# Designing a minibinder against SsrA-binding protein

The target is SsrA-binding protein from Helicobacter hepaticus.

Target sequence: MPIRVIAKNKKAYFDYEILQSLESGIVLQGSEVKSIRAGRVNLKDSFIKIIRGEAFLFNAHISFLQTTYTHFKPNERRERKLLLHKKEIDKLFGSVSKESLSIVPLNIYFNQKNKIKLCIALVRGKKLHDKRESIKKKMLEREARAHMKSYGKKL

Starting binder: PSPLELLLAGYDFIQNPGSKEGEKIAKELIKQMKEHKEFFKKELKELGFDFENFFAVLVDAIEEAEQ

Predicted structure:
């Protein structure tokens, strides 16, 4: 079966520099699998933490379908365990601990075996304040040039 | 507003989508980016942004604010 991307974390590309990425499995409830098949998943503002040698996805939103009949509504933003090799977890933990880096999901998809997989990335935060100041500086410089051109500055 | 004033306000709206004034400016920026794609692509590249990503997150921020 072809790979089918379900959701992309577009904001992650805006906020972060992507250093490396890898595929991860994810432990899901049956209701969550049904929701993901229907495209009812949002990765915005989600993140991954390594806790006691295990990786967990936090704050990912999987919305439940009306067709799911339960007595209790599960938490749509619950933490979910990720399935990674020990070597991968150790390498990610070393990078995060050493360099003030973060781990975020980039997309979620069905692979060729019809299994739900997550593309996760080691990332560095962009200097967003510096980028805002760069826009402002460029704006002010163009306004100053336009003003001087308009008055034909001779003083 | 000038193209760079629109970019600054659009940038701020992407980071904090929550005002009708910001939403209105963001929609005007979308219009200007569509009409003057090569200009904004060049300006954004000089500022360290990818045009398609900036456009996509701006659209998403507008949609979020409308809900």
């Amino acid at each position: 079966m072809p790979i089918r991307v379900i959701a992309k974390n577009k904001k992650a590309y805006f906020d972060y520099e992507i250093l490396q990425s890898l595929e991860s499995g994810i432990v899901l409830q049956g209701s969550e699998v049904k929701s993901i098949r229907a495209g009812r998943v949002n990765l915005k503002d989600s993140f991954i933490k390594i806790i006691r040698g295990e990786a967990f996805l936090f704050n990912a939103h999987i919305s439940f379908l009306q067709t799911t009949y339960t007595h209790f509504k599960p938490n749509e933003r619950r933490e979910r365990k990720l399935l990674l090799h020990k070597k991968e977890i150790d390498k990610l933990f070393g990078s995060v601990s050493k360099e003030s880096l973060s781990i975020v999901p980039l997309n979620i998809y069905f692979n060729q075996k019809n299994k739900i997989k997550l593309c996760i990335a080691l990332v560095r935060g962009k200097k967003l304040h510096d980028k805002r100041e760069s826009i402002k500086k460029k704006m002010l410089e163009r306004e100053a040039r336009a003003h001087m051109k308009s008055y034909g500055k001779k003083l | 507003p000038s193209p760079l004033e629109l970019l600054l306000a659009g940038y701020d709206f992407i980071q904090n989508p929550g005002s009708k004034e910001g939403e209105k400016i963001a929609k005007e920026l979308i219009k200007q980016m569509k009409e003057h794609k090569e200009f904004f692509k060049k300006e954004l590249k000089e500022l360290g942004f990818d045009f398609e990503n900036f456009f996509a997150v701006l659209v998403d921020a507008i949609e979020e604010a409308e809900q």

All structures here, and all judgments of whether binding rises, falls or holds, are computed rather than measured.

## Round 1: Tyr11 to Phe, Gln15 to Glu

In the binder's first helix, Tyr11 lies against target Phe14, Lys131, Arg132 and Ile135 and hydrogen-bonds to the Leu128 backbone. Gln15 only grazes the target.

The variant's predicted binding is improved, and it becomes the template, the design on which later rounds build. Phe11 keeps Phe14 and Ile135, while Glu15 touches Leu128 and forms a salt bridge with Arg132. The new charge pair may outweigh the lost hydrogen bond, but neither substitution can be credited separately.

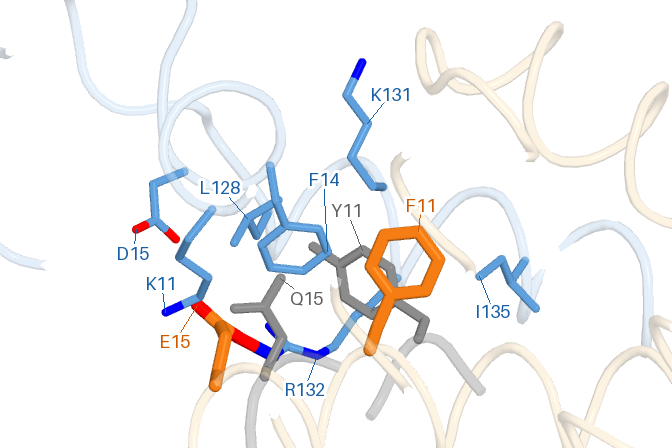
Tyr11 to Phe and Gln15 to Glu near target Phe14, Leu128, Arg132 and Ile135, with old side chains gray, new ones orange and target residues blue. Throughout, dashed lines are the polar contacts of just the one model drawn; the text goes by what most predictions agree on, which may be fewer bonds.

## Round 2: Phe11 to Val, Glu15 to Asp

Binder Phe11 contacts target Phe14 and Ile135, and Glu15 reaches Leu128 and Arg132.

The variant is predicted to bind far less strongly and is dropped. No reliable bound structure emerges. Both new side chains are shorter and may fall short of their partners.

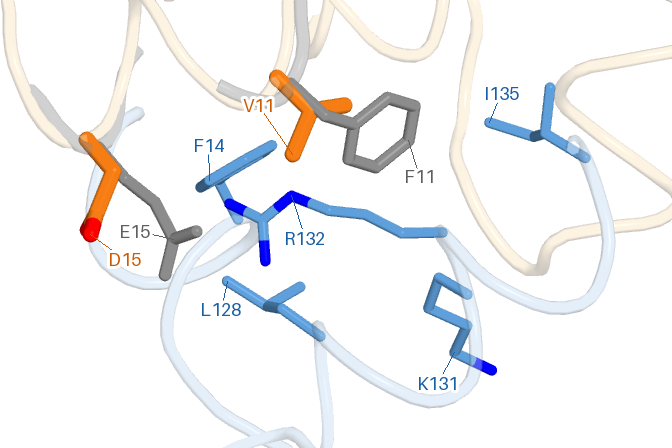
Phe11 to Val and Glu15 to Asp, overlaid on the template's pose near target Phe14, Arg132 and Ile135.

## Round 3: Glu5 to Phe

Glu5, early in the binder's first helix, rests against target Met139.

With this substitution, predicted affinity increases, and the variant becomes the template. Phe5 touches the same methionine, whose nonpolar side chain probably suits an aromatic ring better than a carboxylate.

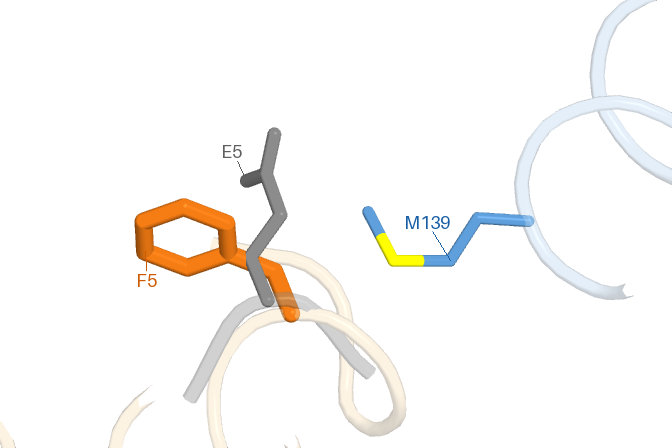
Glu5 to Phe beside target Met139.

## Round 4: Asn53 to Gln, Asp60 to Glu

Both positions lie in the binder's fourth helix. Asn53 touches target Lys10 and hydrogen-bonds to its backbone, while Asp60 pairs with its charge.

The target is expected to associate far less readily with this variant, so the template stays. The model finds no convincing placement. Each substitution preserves chemistry but adds length, suggesting that spacing around Lys10 matters.

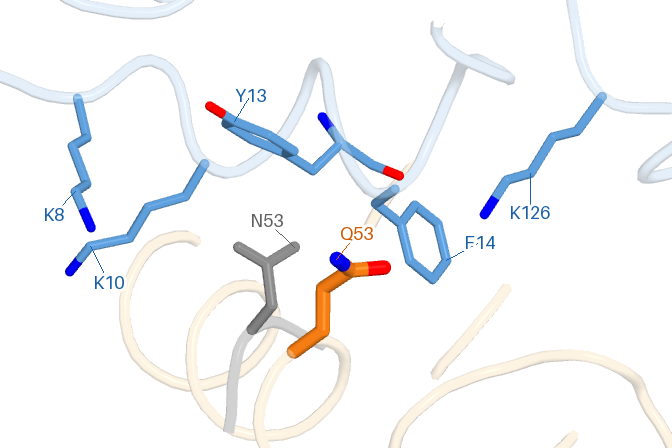
Asn53 to Gln near target Lys10, Tyr13 and Phe14.

## Round 5: Asn53 to Leu, Asp60 to Gln

Binder Asn53 and Asp60 again start out holding target Lys10 by its backbone and its charge.

Predicted binding is severely impaired, and the variant is discarded. Its position on the target is uncertain. Leucine's side chain cannot hydrogen-bond and glutamine cannot form a salt bridge, so either loss could contribute.

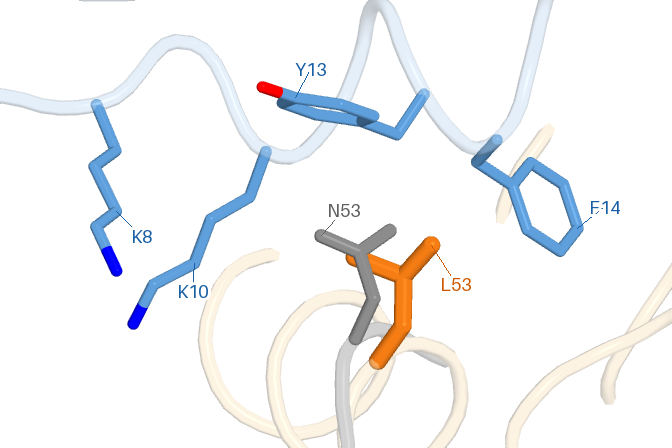
Asn53 to Leu near target Lys10, Tyr13 and Phe14.

## Round 6: Glu43 to Ser

Glu43, in the binder's third helix, lies along target Lys138 and forms a salt bridge with it.

The variant is computed to bind much less strongly and is not kept. Ser43 makes no lasting target contact, probably because it lacks both the reach and the charge.

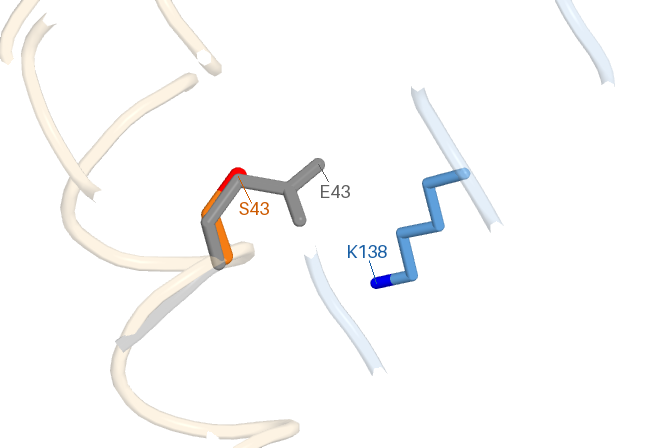
Glu43 to Ser beside target Lys138.

## Round 7: Leu8 to Arg, Glu43 to Gln

Leu8, in the binder's first helix, nestles against target Arg132 and Lys136. Binder Glu43 pairs with Lys138.

Predicted affinity decreases sharply, and the template stands. No dependable complex is obtained. Adding a positive charge and removing a negative one both seem ill-suited to this basic surface, though their effects cannot be separated.

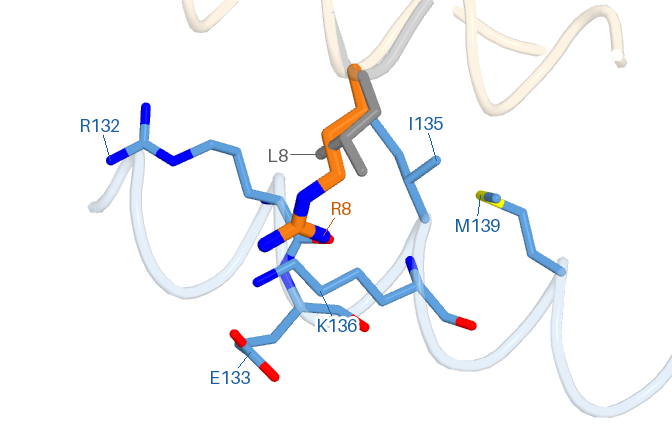
Leu8 to Arg, overlaid on the template's pose near target Arg132, Ile135 and Lys136.

## Round 8: Ile14 to Trp

Ile14, late in the binder's first helix, contacts target Lys11 and Phe14.

The modelled variant associates far less readily than the template and is set aside. It has no well-defined bound position. The bulky indole may not fit the space that isoleucine fills.

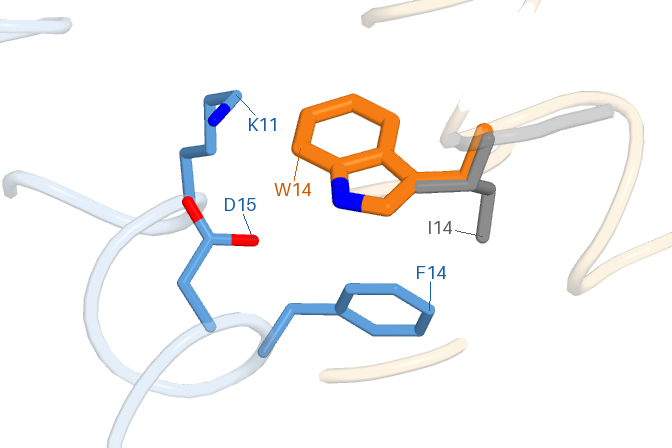
Ile14 to Trp near target Lys11, Phe14 and Asp15.

## Round 9: Leu4 to Val

Leu4, near the start of the binder's first helix, meets target Lys138, Met139 and Arg142.

Predicted binding is greatly impaired, and Leu4 stays. Val4 keeps Met139 and Arg142 but trades Lys138 for Ile135. Binder Phe39 and Glu43 gain contact with Arg142, while Phe5 loses Met139, Leu7 loses Ile135 and Leu47 loses its packing against Lys131. The shorter, branched side chain may shift how the helix sits.

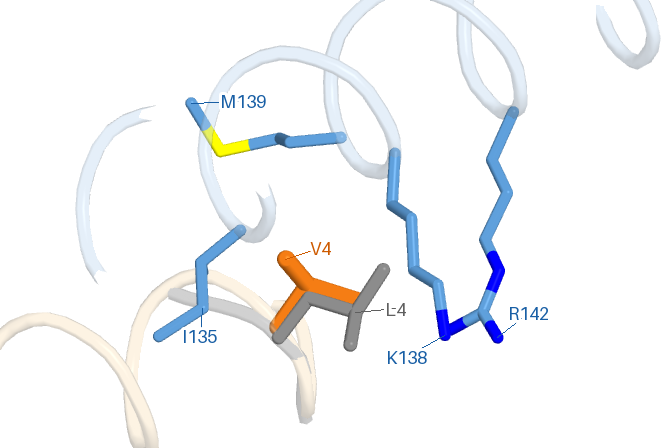
Leu4 to Val near target Ile135, Lys138, Met139 and Arg142.

## Round 10: Phe11 to Trp

In the current template, binder Phe11 sits among target Phe14, Arg132 and Ile135.

The variant is expected to bind far more weakly and is dropped. Trp11 reaches Leu128 and Lys131 but leaves Ile135. Binder Glu15 loses both Leu128 and its Arg132 salt bridge, and Asn53 no longer rests against Lys10. The larger ring appears to displace useful neighboring interactions.

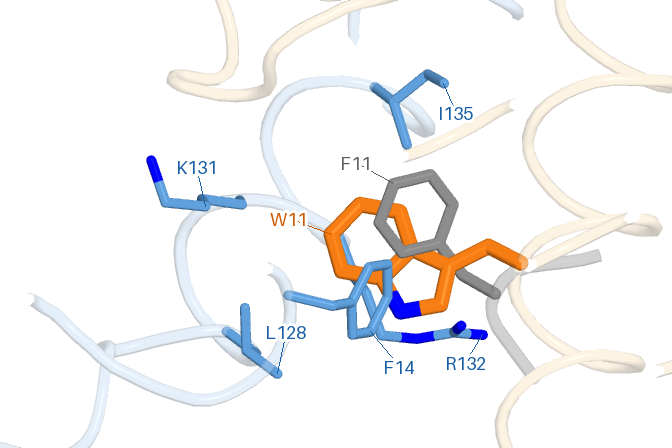
Phe11 to Trp among target Phe14, Leu128, Lys131, Arg132 and Ile135.

## Round 11: Pro17 to Phe, Asn53 to Glu

Pro17, in a binder loop, has no persistent target contact. Binder Asn53 hydrogen-bonds to the backbone of target Lys10.

Computed affinity falls steeply, and the template is retained. No trustworthy complex results. Removing proline may loosen the loop, and glutamate cannot donate a hydrogen bond as asparagine can, but the cause is unresolved.

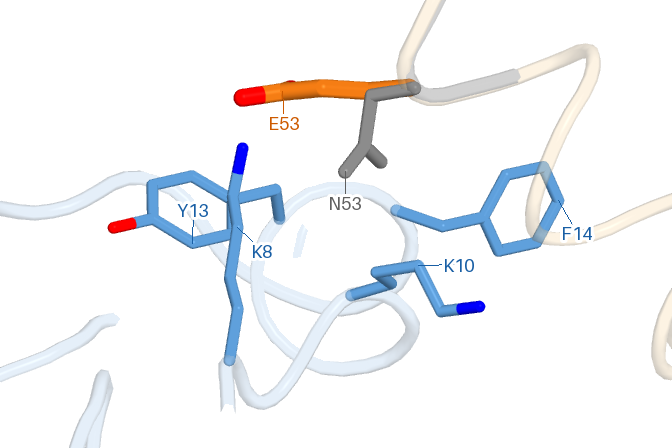
Asn53 to Glu, overlaid on the template's pose near target Lys10, Tyr13 and Phe14.

## Round 12: Asn53 to Gln, Val57 to Ile

In the binder's fourth helix, Asn53 holds target Lys10, and Val57 contacts Lys10 and Lys11.

The target is predicted to associate less readily with this variant, which is not kept. Gln53 leaves Lys10 for Tyr13, and Ile57 touches Lys10, Tyr13 and Phe14. Binder Glu15 gains Phe14, but Ile14 loses Lys11, Phe49 loses Leu128, and Gly48 loses its backbone hydrogen bond to Lys126. The added bulk may nudge the binder out of position.

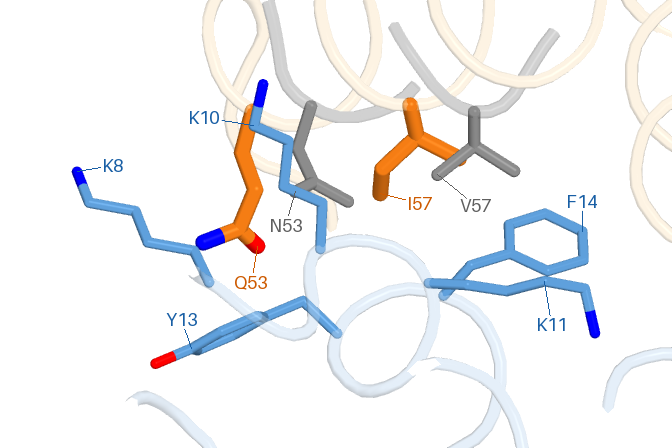
Asn53 to Gln and Val57 to Ile near target Lys10, Lys11, Tyr13 and Phe14.

## Round 13: Val57 to Ile

Binder Val57, which lies against target Lys10 and Lys11, now changes alone.

Modelled binding is impaired, so valine stays. Ile57 keeps both lysines and adds Phe14, yet binder Phe49 loses Leu128 and Asn53 loses its packing against Lys10. Mild crowding is a plausible cause, and this substitution could account for the decline in round 12.

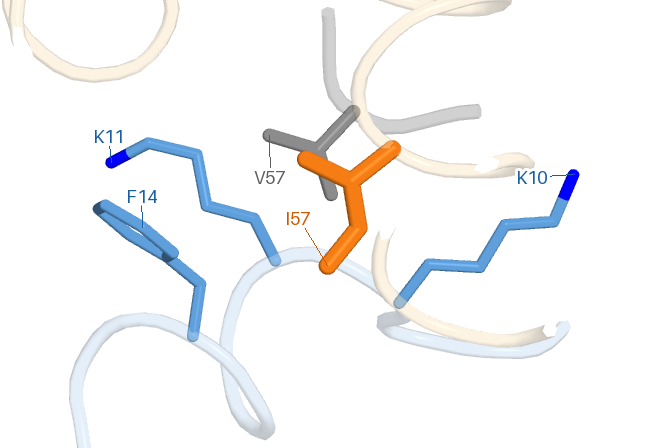
Val57 to Ile near target Lys10, Lys11 and Phe14.

## Round 14: Leu8 to Trp

Binder Leu8 lies against target Arg132 and Lys136.

The variant is predicted to bind less strongly and is discarded. Trp8 keeps Arg132 and exchanges Lys136 for Ile135. Binder Leu4 also gains Ile135, but Phe5 loses Met139 and Asn53 no longer leans on Lys10. The large ring probably disturbs the seating of the first helix.

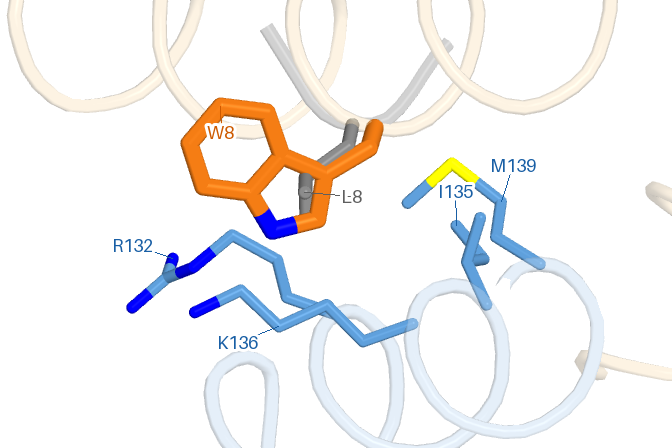
Leu8 to Trp near target Arg132, Ile135, Lys136 and Met139.

## Round 15: Phe49 to Pro

Phe49, in the loop between the binder's third and fourth helices, contacts target Phe14, Lys126, Leu128 and Lys131.

Predicted affinity drops greatly, and the template is unchanged. The binder cannot be placed with confidence. Proline removes a broad aromatic surface and may also distort the loop.

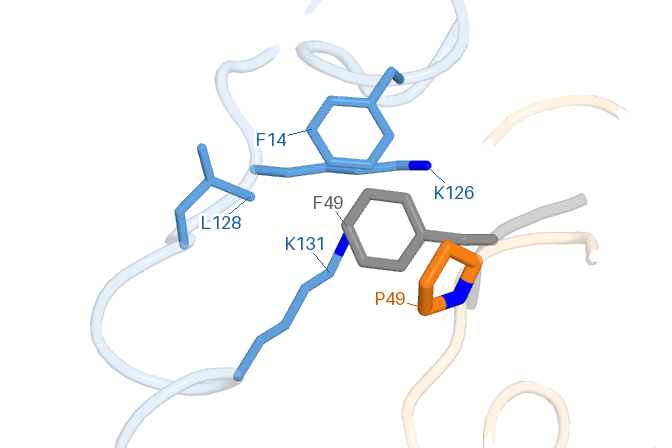
Phe49 to Pro near target Phe14, Lys126, Leu128 and Lys131.

## Round 16: Asp60 to Thr

Binder Asp60 forms a salt bridge with target Lys10.

This variant is expected to associate less readily than the template and is set aside. Thr60 has no stable target contact. Loss of the charge pair is the likely reason, although round 4 cautions that keeping the charge may not be enough.

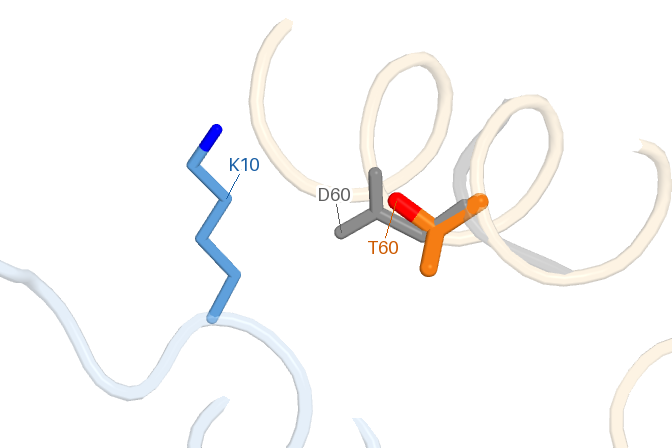
Asp60 to Thr beside target Lys10.

## Round 17: Phe11 to Val

Binder Phe11 touches target Phe14, Arg132 and Ile135, and this time Glu15 is left in place.

Computed binding is impaired, and the variant is not kept. Val11 retains only Arg132, and binder Asn53 loses its packing against Lys10. Valine seems too small to span Phe14 and Ile135. The decline is milder than in round 2, hinting that Asp15 added a cost there, though the templates differ.

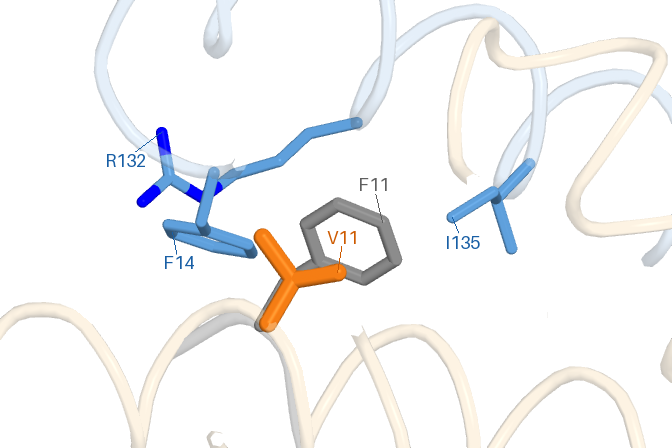
Phe11 to Val near target Phe14, Arg132 and Ile135.

## The final design

The best design comes from round 3 and carries Glu5 to Phe, Tyr11 to Phe and Gln15 to Glu. It is predicted to bind far better than the starting design, with a confidently modelled interface.

Final binder: PSPLFLLLAGFDFIENPGSKEGEKIAKELIKQMKEHKEFFKKELKELGFDFENFFAVLVDAIEEAEQ

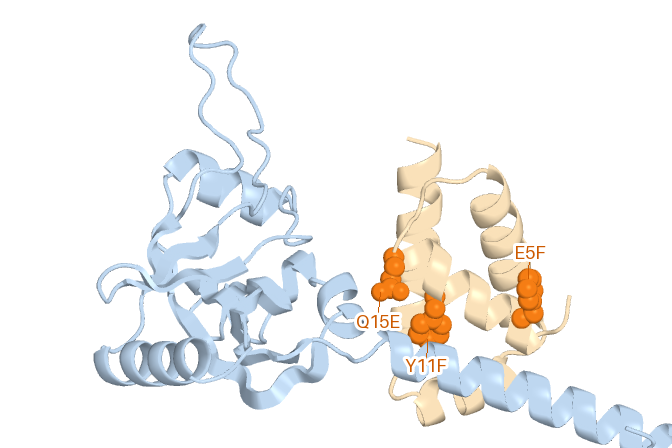
The final complex, with the target pale blue, the binder pale orange and the side chains that differ from the start as orange spheres.

## What this target wants from a binder

The predictions favor closely fitted nonpolar side chains over the target's exposed hydrophobic residues. Binder Phe11, Ile14, Phe49 and Phe54 gather around target Phe14, while Leu7, Phe11 and Leu47 cover Ile135, and Leu4 and Phe5 meet Met139. Leu8 and Val57 rest against lysine and arginine side chains.

They also favor acidic partners for the surrounding positive charges: binder Asp12 and Glu15 for target Arg132, Glu43 and Glu46 for Lys138, Asp60 for Lys10, and Glu64 for Lys44. Of these, only Glu43 and Asp60 are tested alone. Asn53 supplies a hydrogen bond to the Lys10 backbone, but it is only ever changed alongside another residue, so its own importance is uncertain.

The predictions discourage extra bulk at binder positions 8, 11, 14 and 57, smaller side chains at 4 and 11, proline at 49, and short neutral replacements at 43 and 60. A substitution that gains a contact can still lower predicted affinity, apparently by unsettling its neighbors.